# A nanobody against a Psychrosphaera response regulator

A phenylalanine projects from a helix of the target, a response regulator from Psychrosphaera, and the starting nanobody gathered side chains around its ring. Glutamates lie close by, and methionine and leucine side chains continue the surface along the helix. Every structure described here, and the effect of every swap, was computed rather than measured.

The target sequence, possibly a single domain of the protein: MKKIKILLVDDEEFNFEMLALSLGERFELCYVSSGQKALQKTIVNKPDILLLDVCMPGIDGYDTCRLLKNTPETSQIPVIMLSGLEAETDKKEGFAAGCDDYVTKPFDMTELIEKIERYTVKKK

The starting nanobody: DVQLVESGGGVVQPGGSLRLSCVASGYTGSILLMGWYRQAPGKEREKVAHIYDDGSTNYADSAKGRFTISRDESKNTVYLQMNSLRPEDTAAYYCRAALSETFQSYWGQGTLVTVSS

This is the structural model for those sequences.
Amino acid sequence: MKKIKILLVDDEEFNFEMLALSLGERFELCYVSSGQKALQKTIVNKPDILLLDVCMPGIDGYDTCRLLKNTPETSQIPVIMLSGLEAETDKKEGFAAGCDDYVTKPFDMTELIEKIERYTVKKK
Amino acid sequence: DVQLVESGGGVVQPGGSLRLSCVASGYTGSILLMGWYRQAPGKEREKVAHIYDDGSTNYADSAKGRFTISRDESKNTVYLQMNSLRPEDTAAYYCRAALSETFQSYWGQGTLVTVSS
């Protein structure tokens, strides 16, 4: 079977290293360190799903998601936002930006895997 | 509660050596990754070195050839051997660890290293 490709957009390289160690045998992981670079990386890499950190310097996760969803080449790719922000207004902003799911930190890797598989197993 | 406790910092002359230690406790599961970061006054915190659960290592360019990260057999203690220290190595040094079962990392409180004549 072909591995599901994940692109992580997160300004902390440590977070990518954590995911790679936990998920790298199960999934193909790619990484970009900023929202500014996310669109081009997504077009080139063609991931099956994005994991998108909300709190990043410069362009944040909401603006990054808006850009991806308003760009025809990338608009169909599922986006799960990852955030320490639990307020209802923060979740509403994520869904208004077009995310497909919003997961608050901390979460376990089993929960994350289940969500990734939900959005990618059907291969739309 | 997960705790990371650093020790081994102090004042040393240029060219000297220090060995930092960090002990992790209060966690469940296993540790995927431990490492050292440092922050000089007025600067951003930066990676110094990482050690992975398979024993492999990764160093920042500023640390290569002078610093060595290692870990004890229990994998709950990480060390940073710092040789040929320079005034620009003066910083607070922080331990960081990631656990295998959460998308979460933890920081120690830091240990101060001062390199001055």
């Amino acid at each position: 079977m072909k591995k599901i490709k994940i692109l992580l957009v997160d300004d902390e390289e440590f977070n990518f290293e954590m995911l790679a160690l936990s998920l790298g045998e199960r999934f193909e992981l790619c990484y970009v360190s900023s929202g500014q670079k996310a669109l081009q990386k997504t077009i080139v890499n063609k991931p099956d799903i994005l994991l998108l950190d909300v709190c990043m310097p410069g362009i944040d996760g909401y603006d990054t998601c808006r850009l991806l969803k308003n760009t025809p080449e990338t608009s169909q790719i599922p986006v799960i936002m990852l955030s320490g922000l639990e307020a209802e207004t923060d979740k509403k902003e994520g869904f208004a930006a077009g995310c497909d799911d919003y997961v608050t930190k901390p979460f376990d890797m089993t929960e994350l895997i289940e969500k990734i598989e939900r959005y990618t197993v059907k291969k739309k | 509660d997960v705790q990371l406790v650093e020790s081994g910092g102090g004042v040393v002359q240029p060219g000297g050596s220090l060995r930092l230690s960090c002990v992790a406790s209060g966690y469940t599961g296993s540790i995927l990754l431990m490492g050292w970061y440092r922050q000089a006054p007025g600067k951003e915190r930066e990676k110094v070195a990482h050690i992975y659960d398979d024993g492999s290592t990764n160093y920042a360019d500023s640390a290569k050839g002078r610093f060595t990260i290692s870990r004890d057999e229990s994998k709950n203690t990480v060390y940073l051997q710092m040789n040929s220290l320079r005034p620009e190595d003066t910083a607070a040094y922080y331990c960081r660890a990631a656990l295998s079962e959460t998308f979460q990392s933890y920081w120690g409180q830091g240990t101060l290293v001062t390199v001055s004549s």

Numbering runs sequentially along each chain and follows no antibody scheme. The phenylalanine is the target's Phe14, which met the binder's Leu33, Tyr37, His50, Arg96, Ala98 and Ser105. Each mutant was built from the best design so far, the current lead, and compared with it.

## CDR1 and CDR3 along the target helix

In the Leu32Phe mutant, the binder's predicted hold on the target was weaker. Leu32, in CDR1, had rested against the target's Met18 and Leu21. Phenylalanine is also hydrophobic, but its broad, rigid ring may have fitted that surface poorly. The mutant could not be placed reliably, and leucine stayed.

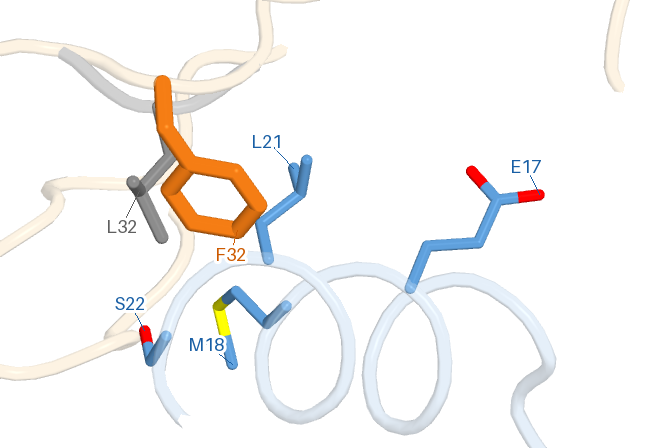
Leu32Phe laid onto the earlier design's pose near target Met18 and Leu21, with the old side chain gray, the new one orange and target residues blue. The close-ups each come from a single predicted structure, whose polar contacts are dashed; the text goes by what most predictions agree on, which may be fewer bonds.

Ser100Arg, in CDR3, seemed favorable to predicted binding. Serine had only grazed the target's Ser22 and Met109, and arginine did the same, so the contacts did not explain the gain. This mutant became the current lead.

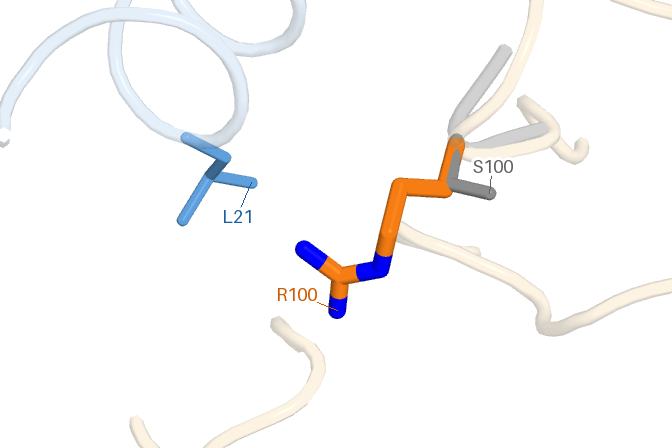
Ser100Arg beside target Leu21.

What Leu32Tyr and Leu33Lys together produced was much weaker predicted binding. The two leucines had covered a nonpolar stretch of the target, Leu32 on Met18 and Leu21, and Leu33 on Phe14 and Leu21. A bulky ring and a charged amine could each have disturbed that packing, but no dependable pose emerged and their effects could not be separated. Both were dropped.

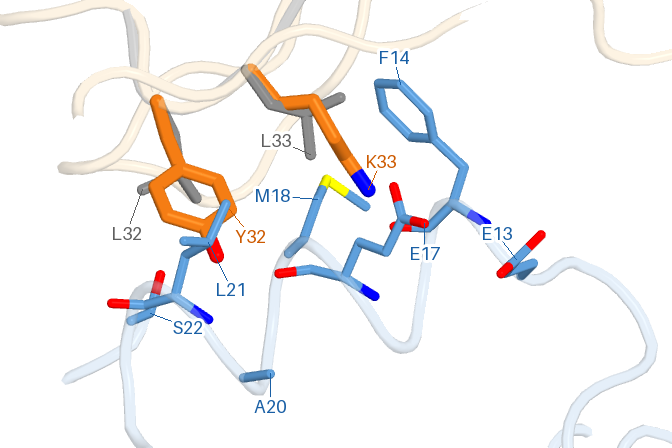
Leu32Tyr and Leu33Lys laid onto the earlier design's pose near target Phe14, Met18 and Leu21.

With Leu33Thr alone, the modelled hold was far weaker, and the swap was discarded. The binding geometry became uncertain. Threonine is shorter and more polar than leucine, and probably could not span the target's Phe14 and Leu21.

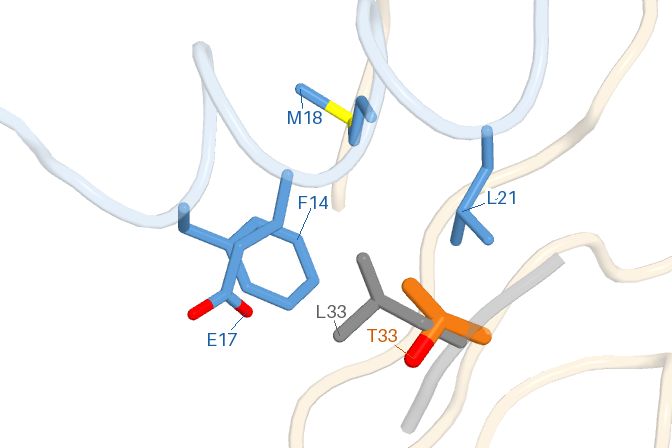
Leu33Thr near target Phe14, Glu17, Met18 and Leu21.

Leu33Tyr appeared strongly unfavorable to predicted binding, and again left no trustworthy pose. Since a smaller and a larger residue had both fared badly, the space between the target's Phe14 and Leu21 seemed to suit leucine's particular size and nonpolar shape. Leu33 remained.

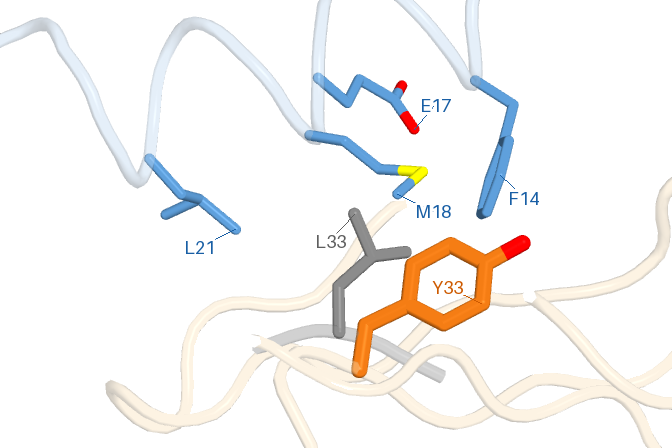
Leu33Tyr near target Phe14, Glu17, Met18 and Leu21.

Pairing Leu32Phe with Ser105Asn gave much weaker computed binding, and neither was kept. Ser105, in CDR3, had lain against the target's Phe14, where a larger amide might crowd the ring. However, Leu32Phe had already been unfavorable in the starting design, and without a reliable complex the asparagine's share was unclear.

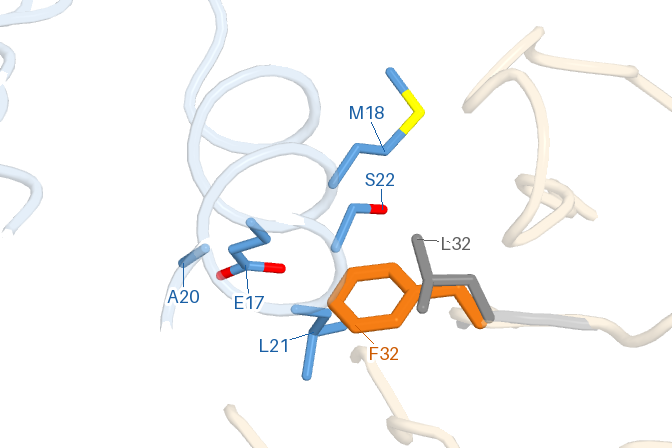
Leu32Phe, from the double mutant, laid onto the earlier design's pose near target Met18 and Leu21.

## CDR2 at the acidic edge and CDR3 at the hydrophobic pocket

In the His50Arg mutant, the predicted hold was weaker. His50, in CDR2, had packed against the target's Phe14 while hydrogen bonding to Glu17. Arginine might seem a natural partner for glutamate, but its long chain perhaps could not do both jobs from this position. Its placement was unresolved, and histidine stayed.

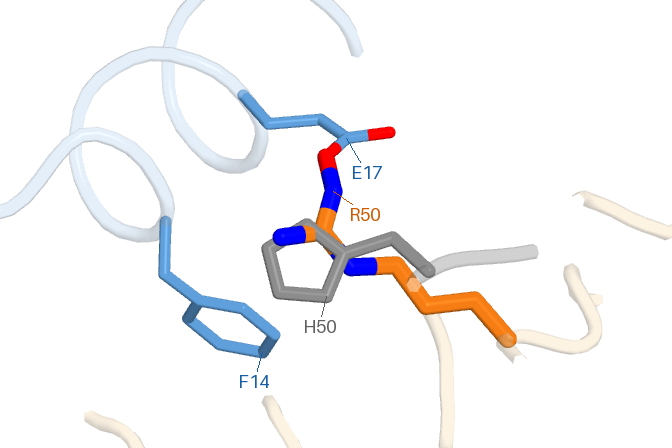
His50Arg near target Phe14 and Glu17.

Phe103Trp seemed inconsequential for predicted binding. Phe103, in CDR3, had occupied a pocket lined by the target's Asn15, Met18, Leu19, Leu82, Lys105, Phe107 and Met109. Tryptophan reached the target's Leu8, gave up Met18 and kept the backbone hydrogen bond to Phe107. The pocket apparently accepted a larger ring without rewarding it, and the current lead stood.

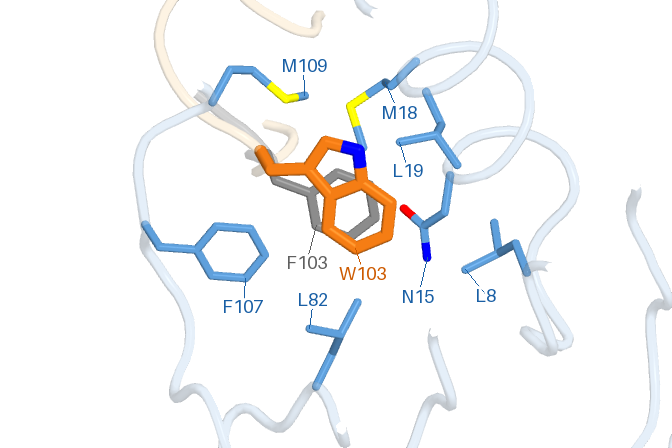
Phe103Trp among target Leu8, Asn15, Met18, Leu19, Leu82, Phe107 and Met109.

What Tyr52Phe with Asn58Asp produced was far weaker modelled binding, with no credible pose. In CDR2, Tyr52 had hydrogen bonded to the target's Glu17 and packed against it and Leu21, while Asn58 had skimmed Glu13 and Glu17. The pair removed a hydrogen bond donor and added negative charge beside these glutamates, a plausible combined cost. Both swaps were set aside.

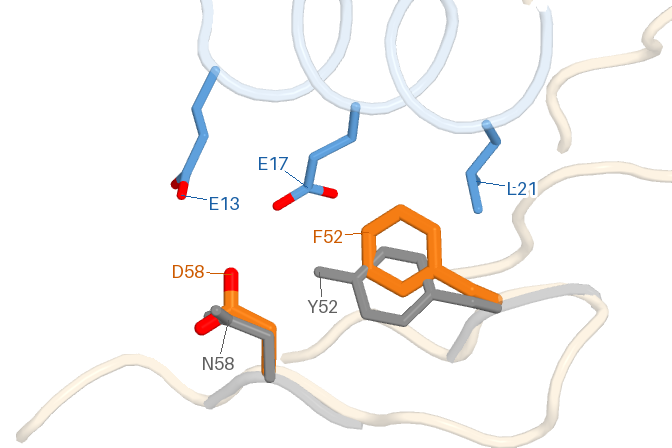
Tyr52Phe and Asn58Asp laid onto the earlier design's pose near target Glu13, Glu17 and Leu21.

With Arg100Tyr, the predicted hold was much weaker, so arginine was retained. It had made only glancing contact with the target's Ser22 and Met109, and the mutant could not be positioned with confidence. A stiff ring may fit this edge less easily than a small or flexible side chain, although the contacts offered little evidence.

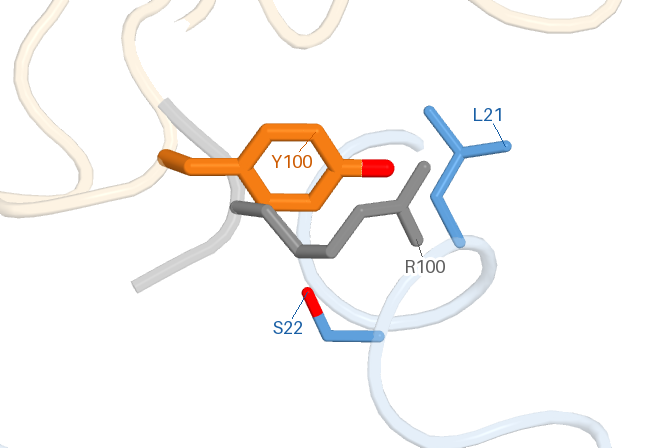
Arg100Tyr near target Leu21 and Ser22.

His50Trp and Arg96Trp together looked highly unfavorable to computed binding and were rejected. Both original residues had touched the target's Phe14 while holding a glutamate, His50 by a hydrogen bond to Glu17 and Arg96 by a salt bridge to Glu12. The tryptophans removed the salt bridge's positive charge and probably crowded the ring, though no reliable structure was available to confirm this.

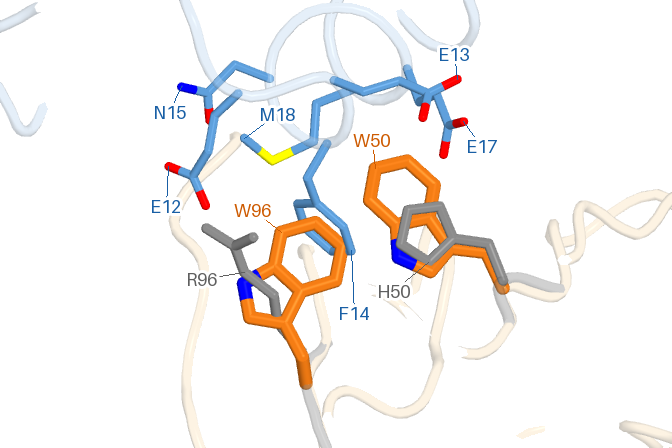
His50Trp and Arg96Trp laid onto the earlier design's pose near target Glu12, Phe14 and Glu17.

Tyr52Lys produced tighter predicted binding and became the current lead. Lysine kept the packing against the target's Leu21 but lost tyrosine's hydrogen bond to Glu17, while the binder's Asn58 gained hydrogen bonds to Glu13 and Glu17. The benefit may have come from those bonds and from positive charge near an acidic patch, which phenylalanine had not supplied.

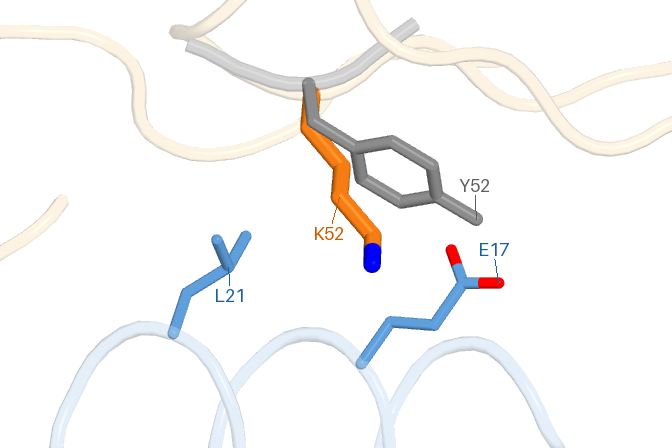
Tyr52Lys near target Glu17 and Leu21.

## The helix face and the loop around target Asp108

In the mutant combining Leu32Ile and Thr102Lys, the predicted hold was far stronger, and both swaps were carried forward. Ile32 kept the target's Leu21 but released Met18, which the binder's Leu33 picked up. Thr102 had brushed the target's Phe107, and lysine also came lightly against Met18, Asp108 and Met109. Meanwhile, the binder's Arg100 hydrogen bonded to the backbone of target Leu21 and, through its own backbone, to Ser22. The loops seemed to have settled more snugly, but neither swap could be credited alone.

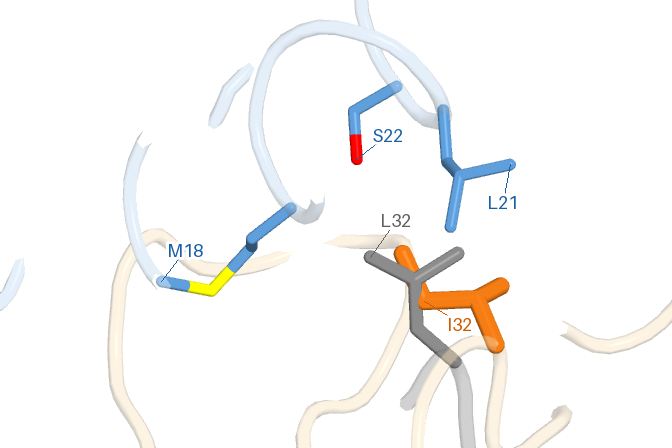
Leu32Ile, from the double mutant, near target Met18, Leu21 and Ser22.

Phe103Tyr with Gln104Trp seemed favorable to modelled binding, and the pair entered the current lead. Tyr103 stayed in the pocket with its backbone bond to the target's Phe107, touching Leu82 and losing Asn15. Gln104 had packed against the target's Pro106, and tryptophan's broad face covered Lys105 as well. Elsewhere, the binder's Ile32 reached target Met18, and Lys102 formed a salt bridge with target Asp108. Wider packing and charge pairing could both have helped, though the swaps were not tested separately.

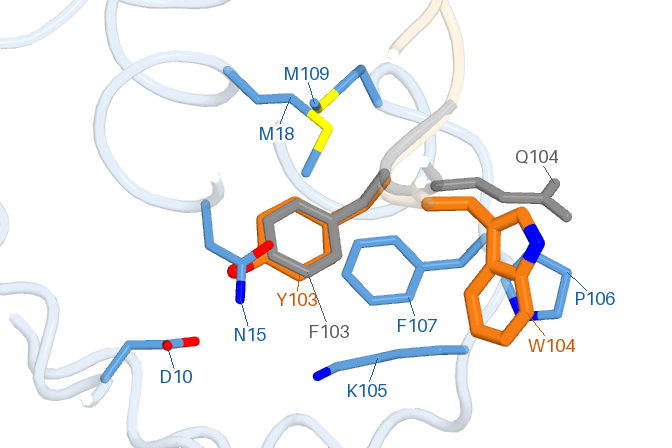
Phe103Tyr and Gln104Trp near target Met18, Lys105, Pro106, Phe107 and Met109.

What Glu101Asn and Lys102Asn produced was much weaker predicted binding, and neither was kept. Position 101 retained its backbone hydrogen bond to the target's Met109. Asn102, however, lost the salt bridge to Asp108 and made only faint contacts, and the binder's Arg100 lost its backbone bond to target Ser22. The missing positive charge was a likely cause, although this pair did not isolate it.

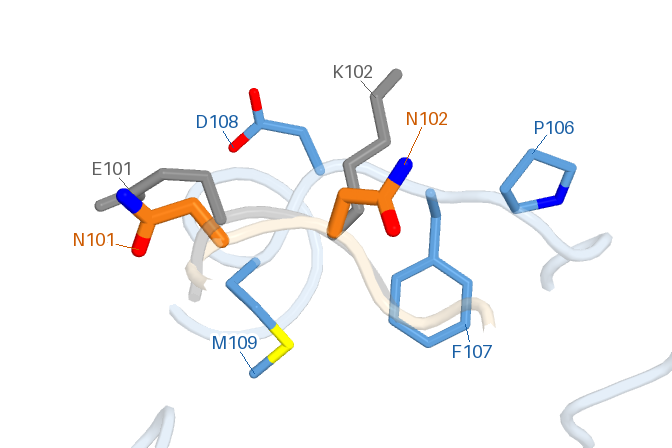
Glu101Asn and Lys102Asn near target Pro106, Phe107, Asp108 and Met109.

With Asp53Glu and Glu101Ile, the computed hold was essentially unchanged, as was the current lead. Position 53, in CDR2, only skirted the target's Leu21 with either acid. Ile101 preserved the bond to target Met109, as might be expected of an interaction between backbones. The binder's Lys102 added packing against target Pro106 without evident benefit.

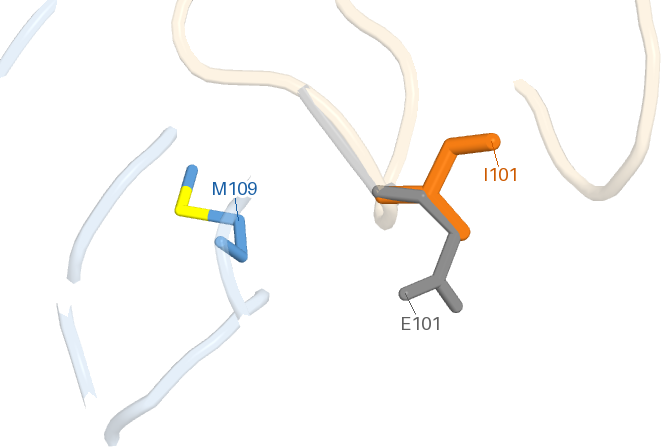
Glu101Ile, from the double mutant, beside target Met109.

## CDR2 beside target Glu13 and Glu17

Asn58Leu appeared inconsequential for predicted binding and was not adopted. Leucine gave up asparagine's hydrogen bonds to the target's Glu13 and Glu17 and scarcely met either residue. Those bonds evidently contributed little in this lead, perhaps because water could replace them, which also cast doubt on their role in the Tyr52Lys gain.

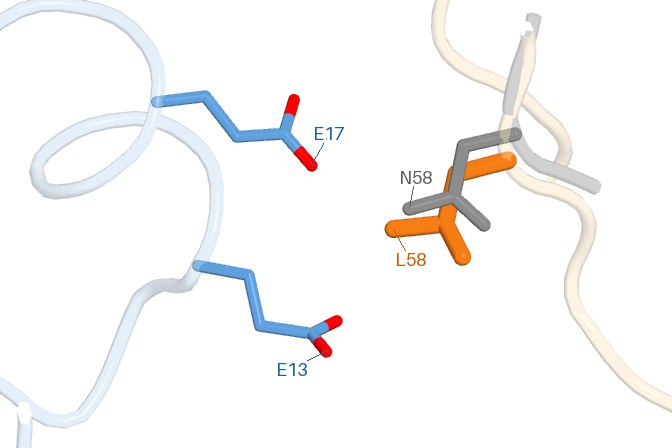
Asn58Leu near target Glu13 and Glu17.

Asn58Asp left predicted binding about the same, and asparagine stayed. Aspartate replaced the hydrogen bonds with a like charge near the target's Glu13 and Glu17, a repulsion that solvent or nearby binder lysines may have softened. This tolerance pointed toward Tyr52Phe as the trouble in the earlier pair, although the surrounding sequence had since changed.

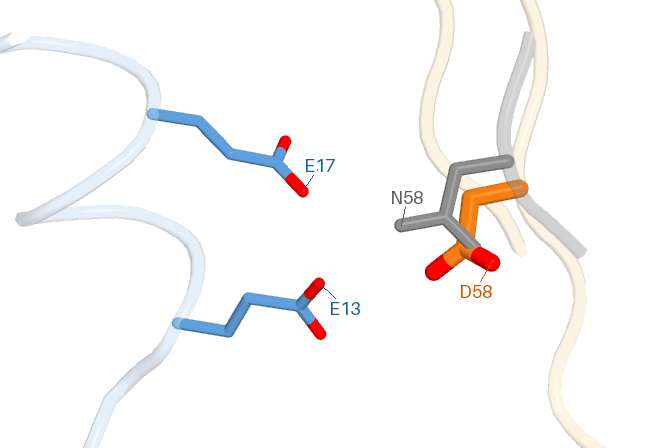
Asn58Asp near target Glu13 and Glu17.

## The assembled interface

The best design overall carried Leu32Ile, Tyr52Lys, Ser100Arg, Thr102Lys, Phe103Tyr and Gln104Trp. It was predicted to bind far better than the starting nanobody, with a confidently modelled interface that also included a salt bridge from framework Lys47 to the target's Glu13.

Its sequence: DVQLVESGGGVVQPGGSLRLSCVASGYTGSIILMGWYRQAPGKEREKVAHIKDDGSTNYADSAKGRFTISRDESKNTVYLQMNSLRPEDTAAYYCRAALREKYWSYWGQGTLVTVSS

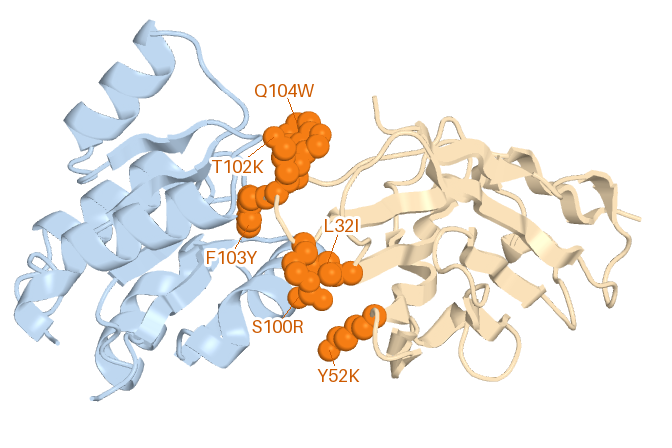
The whole final complex, with the target pale blue, the binder pale orange and the side chains that differ from the start as orange spheres.

## What this target wants from a binder

The predictions favored aliphatic side chains against the target's Phe14, Met18 and Leu21, with leucine at binder position 33 and isoleucine or leucine at 32. They also favored an aromatic residue at 103 in the pocket by the target's Leu19 and Phe107, with Tyr103 and Trp104 the preferred pair. Backbone hydrogen bonds from 101 and 103 to the target's Met109 and Phe107 persisted through side chain changes.

Around this core, the preferred designs met the target's acids with polar or positive partners: Arg96 at Glu12, His50 and Lys52 by Glu17, and Lys102 at Asp108. Arginine was favored at 100, while 58 was permissive, and 53 and 101 tolerated a joint change.

The predictions argued against aromatic rings at 32, 33 and 100, threonine at 33, arginine at 50, tryptophans at both 50 and 96, and paired changes that removed the charge at 102 or put phenylalanine at 52.